The target is an MmcQ-like protein from the Bacteroidota/Chlorobiota group.

Target sequence: MNIEELREFCLSLKASEESFPFDDNILVFSVKGKMFCLVNITKYEFINIKCDPEEAVELREQYAEVTPGWHMNKKHWNSVQINGKISDKLLRKWIFNSYELVVKRLPKKVQEELF

Starting binder: QTAIERLLDRAGDEQDEAHTMTLIHYDRLKDSNKNRPQFDGILRIIERALLQGDYDAAAAYLAELVERIRAAR

Co-folded model of the target and the binder:
Amino acid sequence: MNIEELREFCLSLKASEESFPFDDNILVFSVKGKMFCLVNITKYEFINIKCDPEEAVELREQYAEVTPGWHMNKKHWNSVQINGKISDKLLRKWIFNSYELVVKRLPKKVQEELF
Amino acid sequence: QTAIERLLDRAGDEQDEAHTMTLIHYDRLKDSNKNRPQFDGILRIIERALLQGDYDAAAAYLAELVERIRAAR
């Protein structure tokens, strides 16, 4: 998955927005101000995505490409290498799961306004 | 584990996204500029503000640090 494909998929998610809140290198995808995917577009080596804490540990054990979130809360975030070993289908699934986790924690009023 | 890393771990509930983003921003800038001692003073000011729970002050000093980094390019 290249950066253009990643960007297209993340922005296809309802109410998703992109920004550079930290510097010019870190592209962040958010829903209602809550981050669900972060990527360094200059280096483009891995993405940070939110994950259920139990599943996060399981994925790190199952995939060498999955590590604790770089510069993120390591209980809730994983880093996933974009080196071709993790399929695009699986990357899209995990990004969507991150988006859903973030949406679920939005106030119920906000969730109803989105859908 | 540093004091900031402990704050990041407690922010895992994401009840205050602005505080979480301020912590992440500080952690990334500290790492990216760890070999540039001209920024050590302002980095210490930001860390102290974060540890005191003064996230507004921390965010203001972070914005100043960003401008100093850009000016030093």
């Amino acid at each position: 998955m290249n950066i253009e494909e990643l960007r297209e998929f993340c922005l296809s998610l309802k109410a998703s927005e992109e920004s550079f809140p930290f510097d010019d290198n870190i592209l962040v995808f958010s829903v209602k101000g809550k981050m669900f995917c972060l990527v360094n577009i200059t280096k483009y080596e891995f993405i940070n995505i939110k994950c259920d804490p139990e599943e996060a540990v399981e994925l790190r054990e199952q995939y060498a490409e999955v590590t604790p979130g770089w510069h993120m809360n390591k209980k809730h975030w994983n880093s996933v290498q974009i080196n071709g070993k993790i399929s695009d289908k699986l990357l899209r699934k995990w990004i969507f799961n991150s988006y859903e986790l973030v949406v679920k924690r939005l106030p119920k009023k906000v969730q109803e306004e989105l859908f | 584990q540093t004091a900031i890393e402990r704050l990041l771990d407690r922010a895992g509930d994401e009840q205050d996204e602005a505080h979480t983003m301020t912590l992440i921003h500080y952690d990334r800038l500290k790492d990216s500029n760890k070999n540039r001692p001209q920024f050590d003073g302002i980095l210490r000011i930001i860390e102290r503000a974060l540890l005191q729970g003064d996230y507004d002050a921390a965010a203001a000093y972070l914005a100043e640090l960003v401008e100093r980094i850009r000016a030093a390019r």

All structures and binding outcomes here are computational predictions, and none has been measured.

Step 1. What does I24L/D31S do to the starting binder, the first parent?

Prediction: Computed binding goes down sharply. In the parent, I24 rests against target F22 and M72, while binder D31 hydrogen-bonds to target H71. The variant cannot be placed reliably on the target, so its contacts are unknown. Altered branching or a shorter polar reach could be responsible.

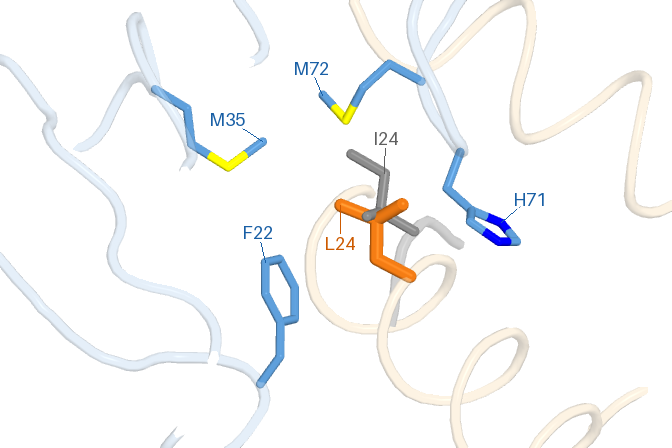
I24L is shown with the old side chain in gray, the new in orange, and target F22, M35, H71 and M72 in blue. Throughout, dashed lines are the polar contacts of just the one model drawn; the text goes by what most predictions agree on, which may be fewer bonds.

Step 2. How does D9H/E17Y compare with the same parent?

Prediction: It is far inferior by the score. Binder D9 has a backbone hydrogen bond with target N73, and binder E17 lies against target K34 while hydrogen-bonding to the target M35 backbone. No dependable complex emerges, perhaps because tyrosine cannot reproduce the carboxylate's geometry.

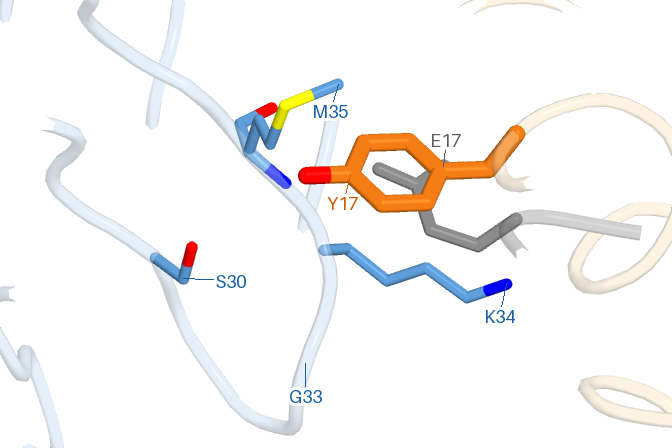
E17Y is overlaid on the parent's pose near target G33, K34 and M35.

Step 3. What follows from I24P/R73Y?

Prediction: Predicted affinity decreases greatly, and the binding mode is uncertain. Binder R73 has no lasting target contact, whereas I24 reaches from helix 2 to target F22 and M72. Proline disrupts helices, making it the likelier cause.

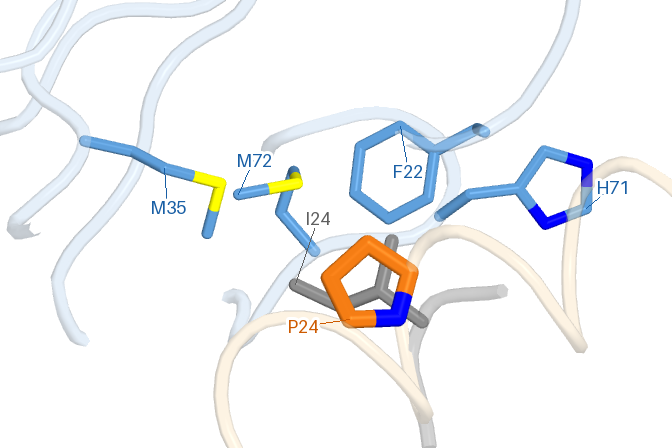
I24P is overlaid on the parent's pose near target F22 and M72.

Step 4. How does E17Y/D31I fare?

Prediction: The predicted effect is strongly negative, with no trustworthy placement. The replacements remove the carboxylates that hydrogen-bond to target H71 and the target M35 backbone, and isoleucine has no polar side-chain group to substitute. Neither replacement is tested alone.

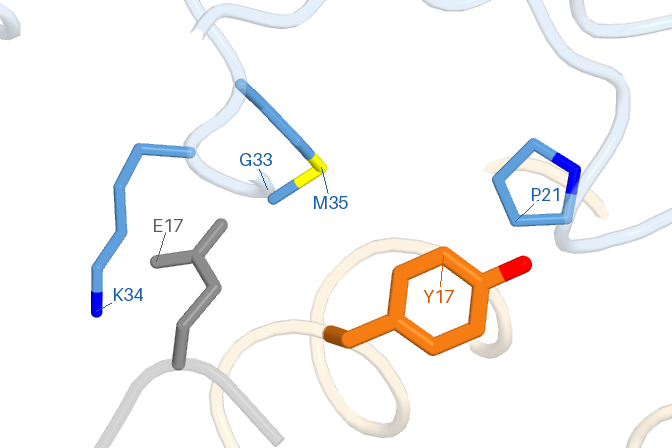
E17Y is overlaid on the parent's pose near target P21, K34 and M35.

Step 5. What happens with D13T/D31N?

Prediction: Computed binding drops steeply, and no reliable complex is found. Binder D13 only grazes target R105, and asparagine could in principle keep binder D31's hydrogen bond to target H71. The parent's contacts do not explain so large a loss.

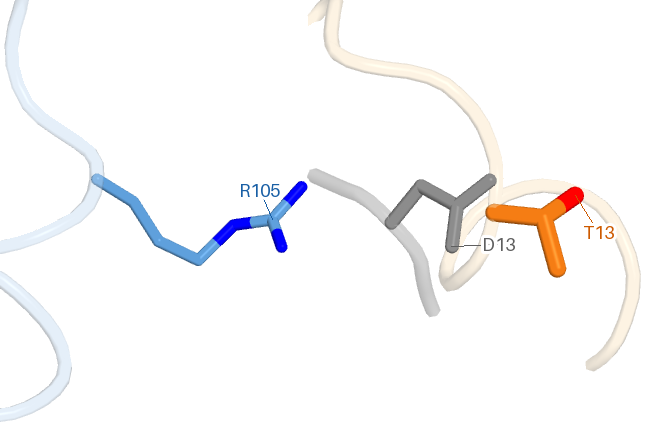
D13T is overlaid on the parent's pose near target R105.

Step 6. What is the effect of E17D/I24F?

Prediction: Predicted affinity increases, and this variant becomes the parent. The shorter binder D17 keeps the contacts with target K34 and M35. Binder F24 still meets target F22 and M72, and also reaches I26, L38, W70 and H71, suggesting that the ring fills a largely hydrophobic pocket more completely. The binder shifts, its D13 and Q15 gaining hydrogen bonds to target H76 and K50 respectively, while its H25 loses the bond to the target F22 backbone.

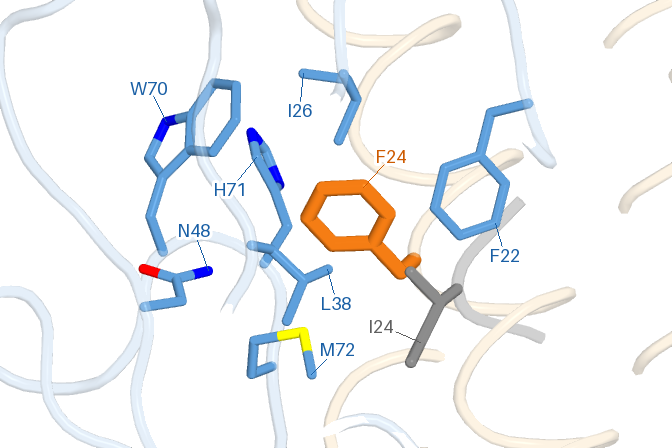
I24F is shown among target F22, I26, L38, W70, H71 and M72.

Step 7. How does this parent respond to D9E/D31E?

Prediction: Computed binding falls a long way. Binder D9 has a backbone hydrogen bond with target N73, and binder D31 leans on target H71. Both replacements preserve charge, yet the variant has no convincing placement, so side-chain length may matter at one or both sites.

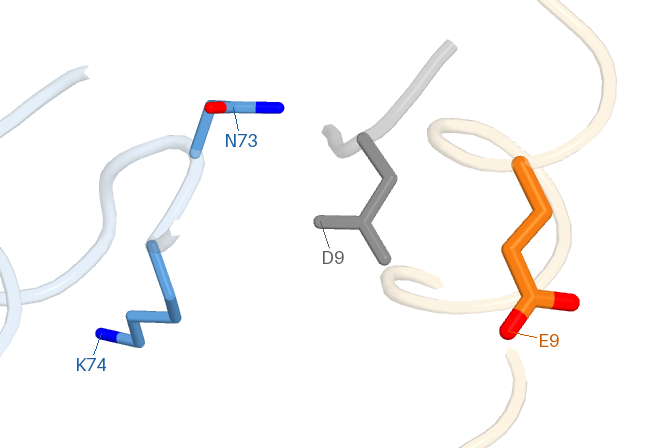
D9E is overlaid on the parent's pose near target N73 and K74.

Step 8. What does L8E/D27H do?

Prediction: The variant is much inferior by the score. Binder E8 keeps leucine's contacts with target H71 and N73 but loses M72, whose nonpolar side chain probably suits a charged partner poorly. Binder H27 touches target H71 without the hydrogen bond that aspartate makes.

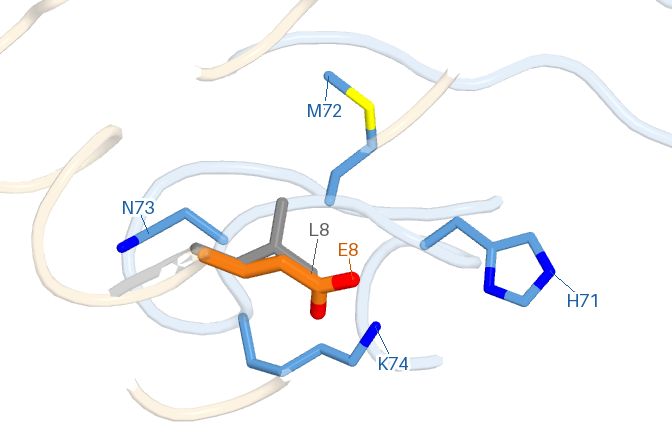
L8E is shown beside target H71, M72 and N73.

Step 9. Where does L8Y/H25W stand against the parent?

Prediction: Its predicted affinity is far lower. Binder Y8 keeps leucine's contact with target M72 and adds a hydrogen bond to the target H71 backbone. Binder W25, like histidine, lies against target F22. However, binder D9 and D13 lose their hydrogen bonds to target N73 and H76, so the added bulk may unsettle helix 1.

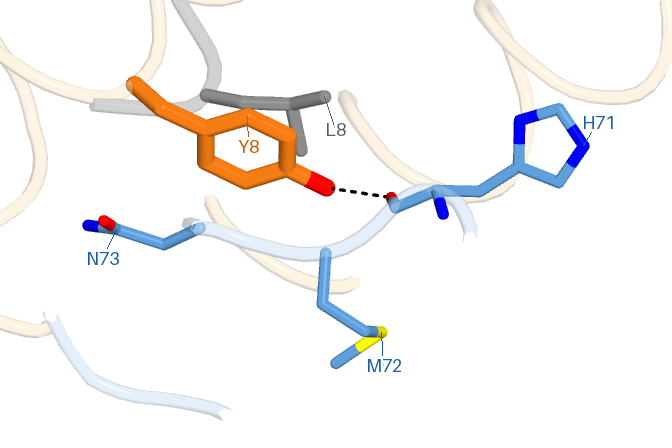
L8Y is shown beside target H71, M72 and N73.

Step 10. What comes of H25L/D27R?

Prediction: The predicted effect is large and negative. Binder L25 retains the contact with target F22. Binder R27 still touches target H71, but gives up aspartate's hydrogen bond and brings a positive charge near target K74, where repulsion is plausible. Binder R28 and D31 also stop packing against target H71.

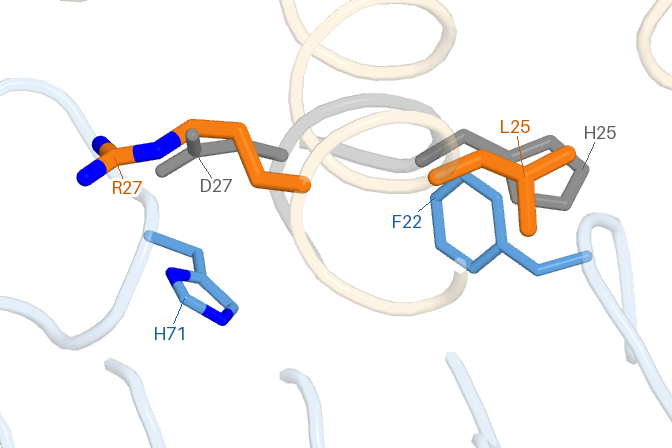
D27R and H25L are shown with target F22 and H71.

Step 11. How does L8I/H25F fare?

Prediction: Computed binding goes up sharply, and both replacements pass into the parent. Binder I8 stays against target H71 and M72, though the backbone hydrogen bond with N73 is lost. Where histidine meets only target F22, binder F25 also reaches target P21 and I26. Target F22 loses binder M21 and F24 as partners but gains A59, L62 and V66 on helix 4. This broader hydrophobic contact may explain the gain.

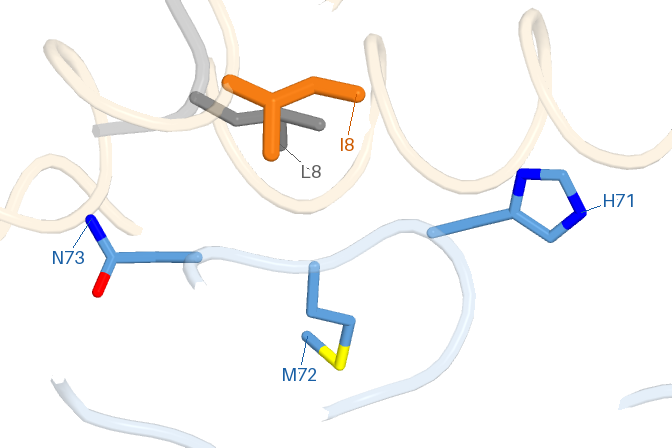
L8I is shown beside target H71, M72 and N73.

Step 12. What happens with I8E/L29Y?

Prediction: Predicted affinity decreases greatly. Unlike isoleucine, binder E8 holds no steady contact with target H71 or M72. Binder L29 only brushes target D23, while tyrosine there hydrogen-bonds to the target F22 backbone. The binder shifts, and its D9 and D13 lose their bonds to target N73. Again, an acid seems ill suited to position 8.

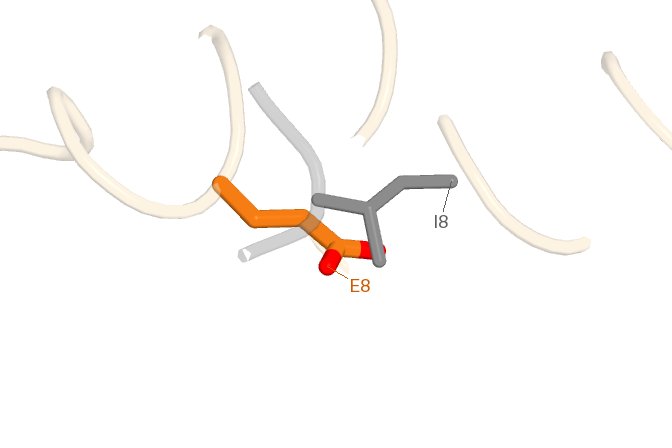
I8E is shown with the parent overlaid on the variant's pose.

Step 13. What is the effect of D17Y/D27Y?

Prediction: Computed binding goes down steeply, and the complex cannot be modelled with confidence. The parent's aspartates hydrogen-bond to the target M35 backbone and to target H71. Bulky rings probably cannot stand in for these short polar links.

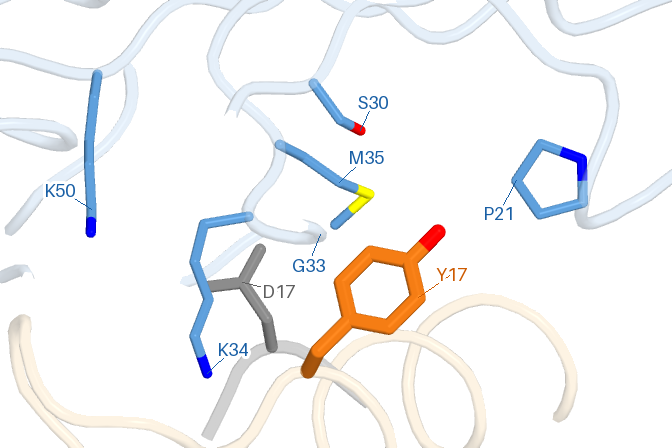
D17Y is shown near target G33, K34, M35 and K50.

Step 14. How does R28Y/S32E compare with the parent?

Prediction: It is superior by the score and becomes the parent. Binder Y28 keeps arginine's packing against target I26, W70 and H71, and trades a salt bridge with target D23 for hydrogen bonds to D23 and N25. Binder S32 has no stable partner, whereas E32 forms a salt bridge with target K43. Either replacement, or both, could supply the gain.

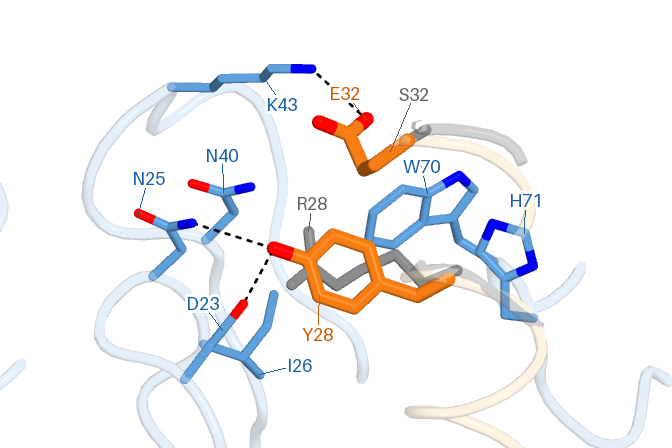
R28Y and S32E are shown with target D23, N25, I26, K43, W70 and H71.

Step 15. What does D17W/E32Q do?

Prediction: The predicted effect is strongly negative. Binder W17 still lies against target K34 and M35, but hydrogen-bonds to the backbone of G33 instead of M35. Neutral binder Q32 loses the salt bridge with target K43, and binder Q15 loses hydrogen bonds to target H76 and R105. A new salt bridge from binder D13 to target K50 apparently cannot compensate.

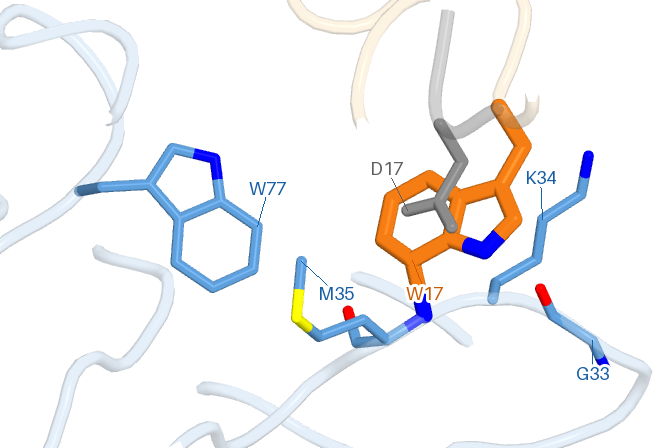
D17W is shown beside target G33, K34, M35 and W77.

Step 16. What follows from T20F/E32L?

Prediction: Predicted affinity falls heavily. Binder F20 extends threonine's contact with target M35 to M72 and W77, but binder L32 cannot pair with target K43, and binder Q15 loses hydrogen bonds to target K50 and H76. The lost polar contacts seem to outweigh the added packing.

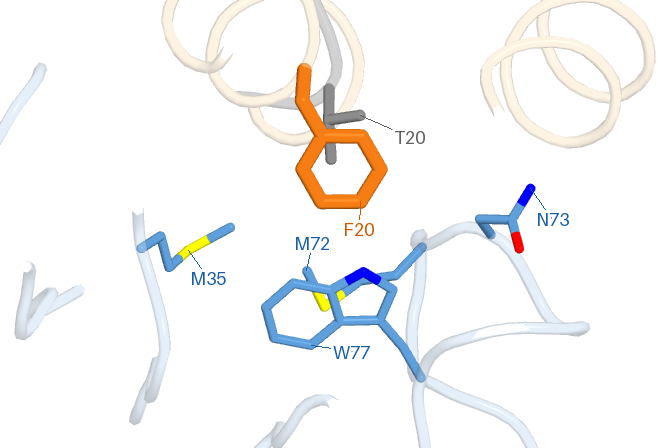
T20F is shown among target M35, M72, N73 and W77.

The best design by the score is the variant from step 14. It carries L8I/E17D/I24F/H25F/R28Y/S32E, has a confidently modelled interface, and far exceeds the starting binder in predicted affinity.

Final binder: QTAIERLIDRAGDEQDDAHTMTLFFYDYLKDENKNRPQFDGILRIIERALLQGDYDAAAAYLAELVERIRAAR

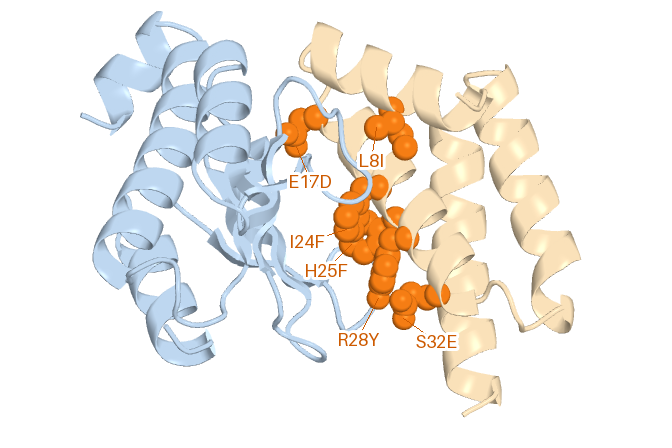
The final complex shows the target in pale blue, the binder in pale orange, and side chains that differ from the start as orange spheres.

What does this target want from a binder? Because the replacements come in pairs, preferences at single positions are inferences. The predictions favor an aromatic cluster on binder helix 2: F24 against target I26, L38, W70, H71 and M72; binder F25 against target P21, F22 and I26; and binder Y28, which combines packing with hydrogen bonds to target D23 and N25. Aliphatic side chains flank this cluster, with binder I8 on target M72 and binder A59, L62 and V66 on target F22.

Around that core, the predictions favor short acids at binder 17, facing the target M35 backbone, and at binder 27 and 31, beside target H71. Binder E32 pairs with target K43, and binder R70 with target D24. Binder D9 and D13 hold target N73, while binder Q15 hydrogen-bonds to target K50, H76 and R105.

The predictions disfavor binders with glutamate or tyrosine at 8, large rings at 17 or 20, proline at 24, replacements for the aspartates at 9, 27 or 31, or a neutral residue at 32. Extra bulk appears to help in the hydrophobic center, but not where it disturbs the surrounding polar contacts.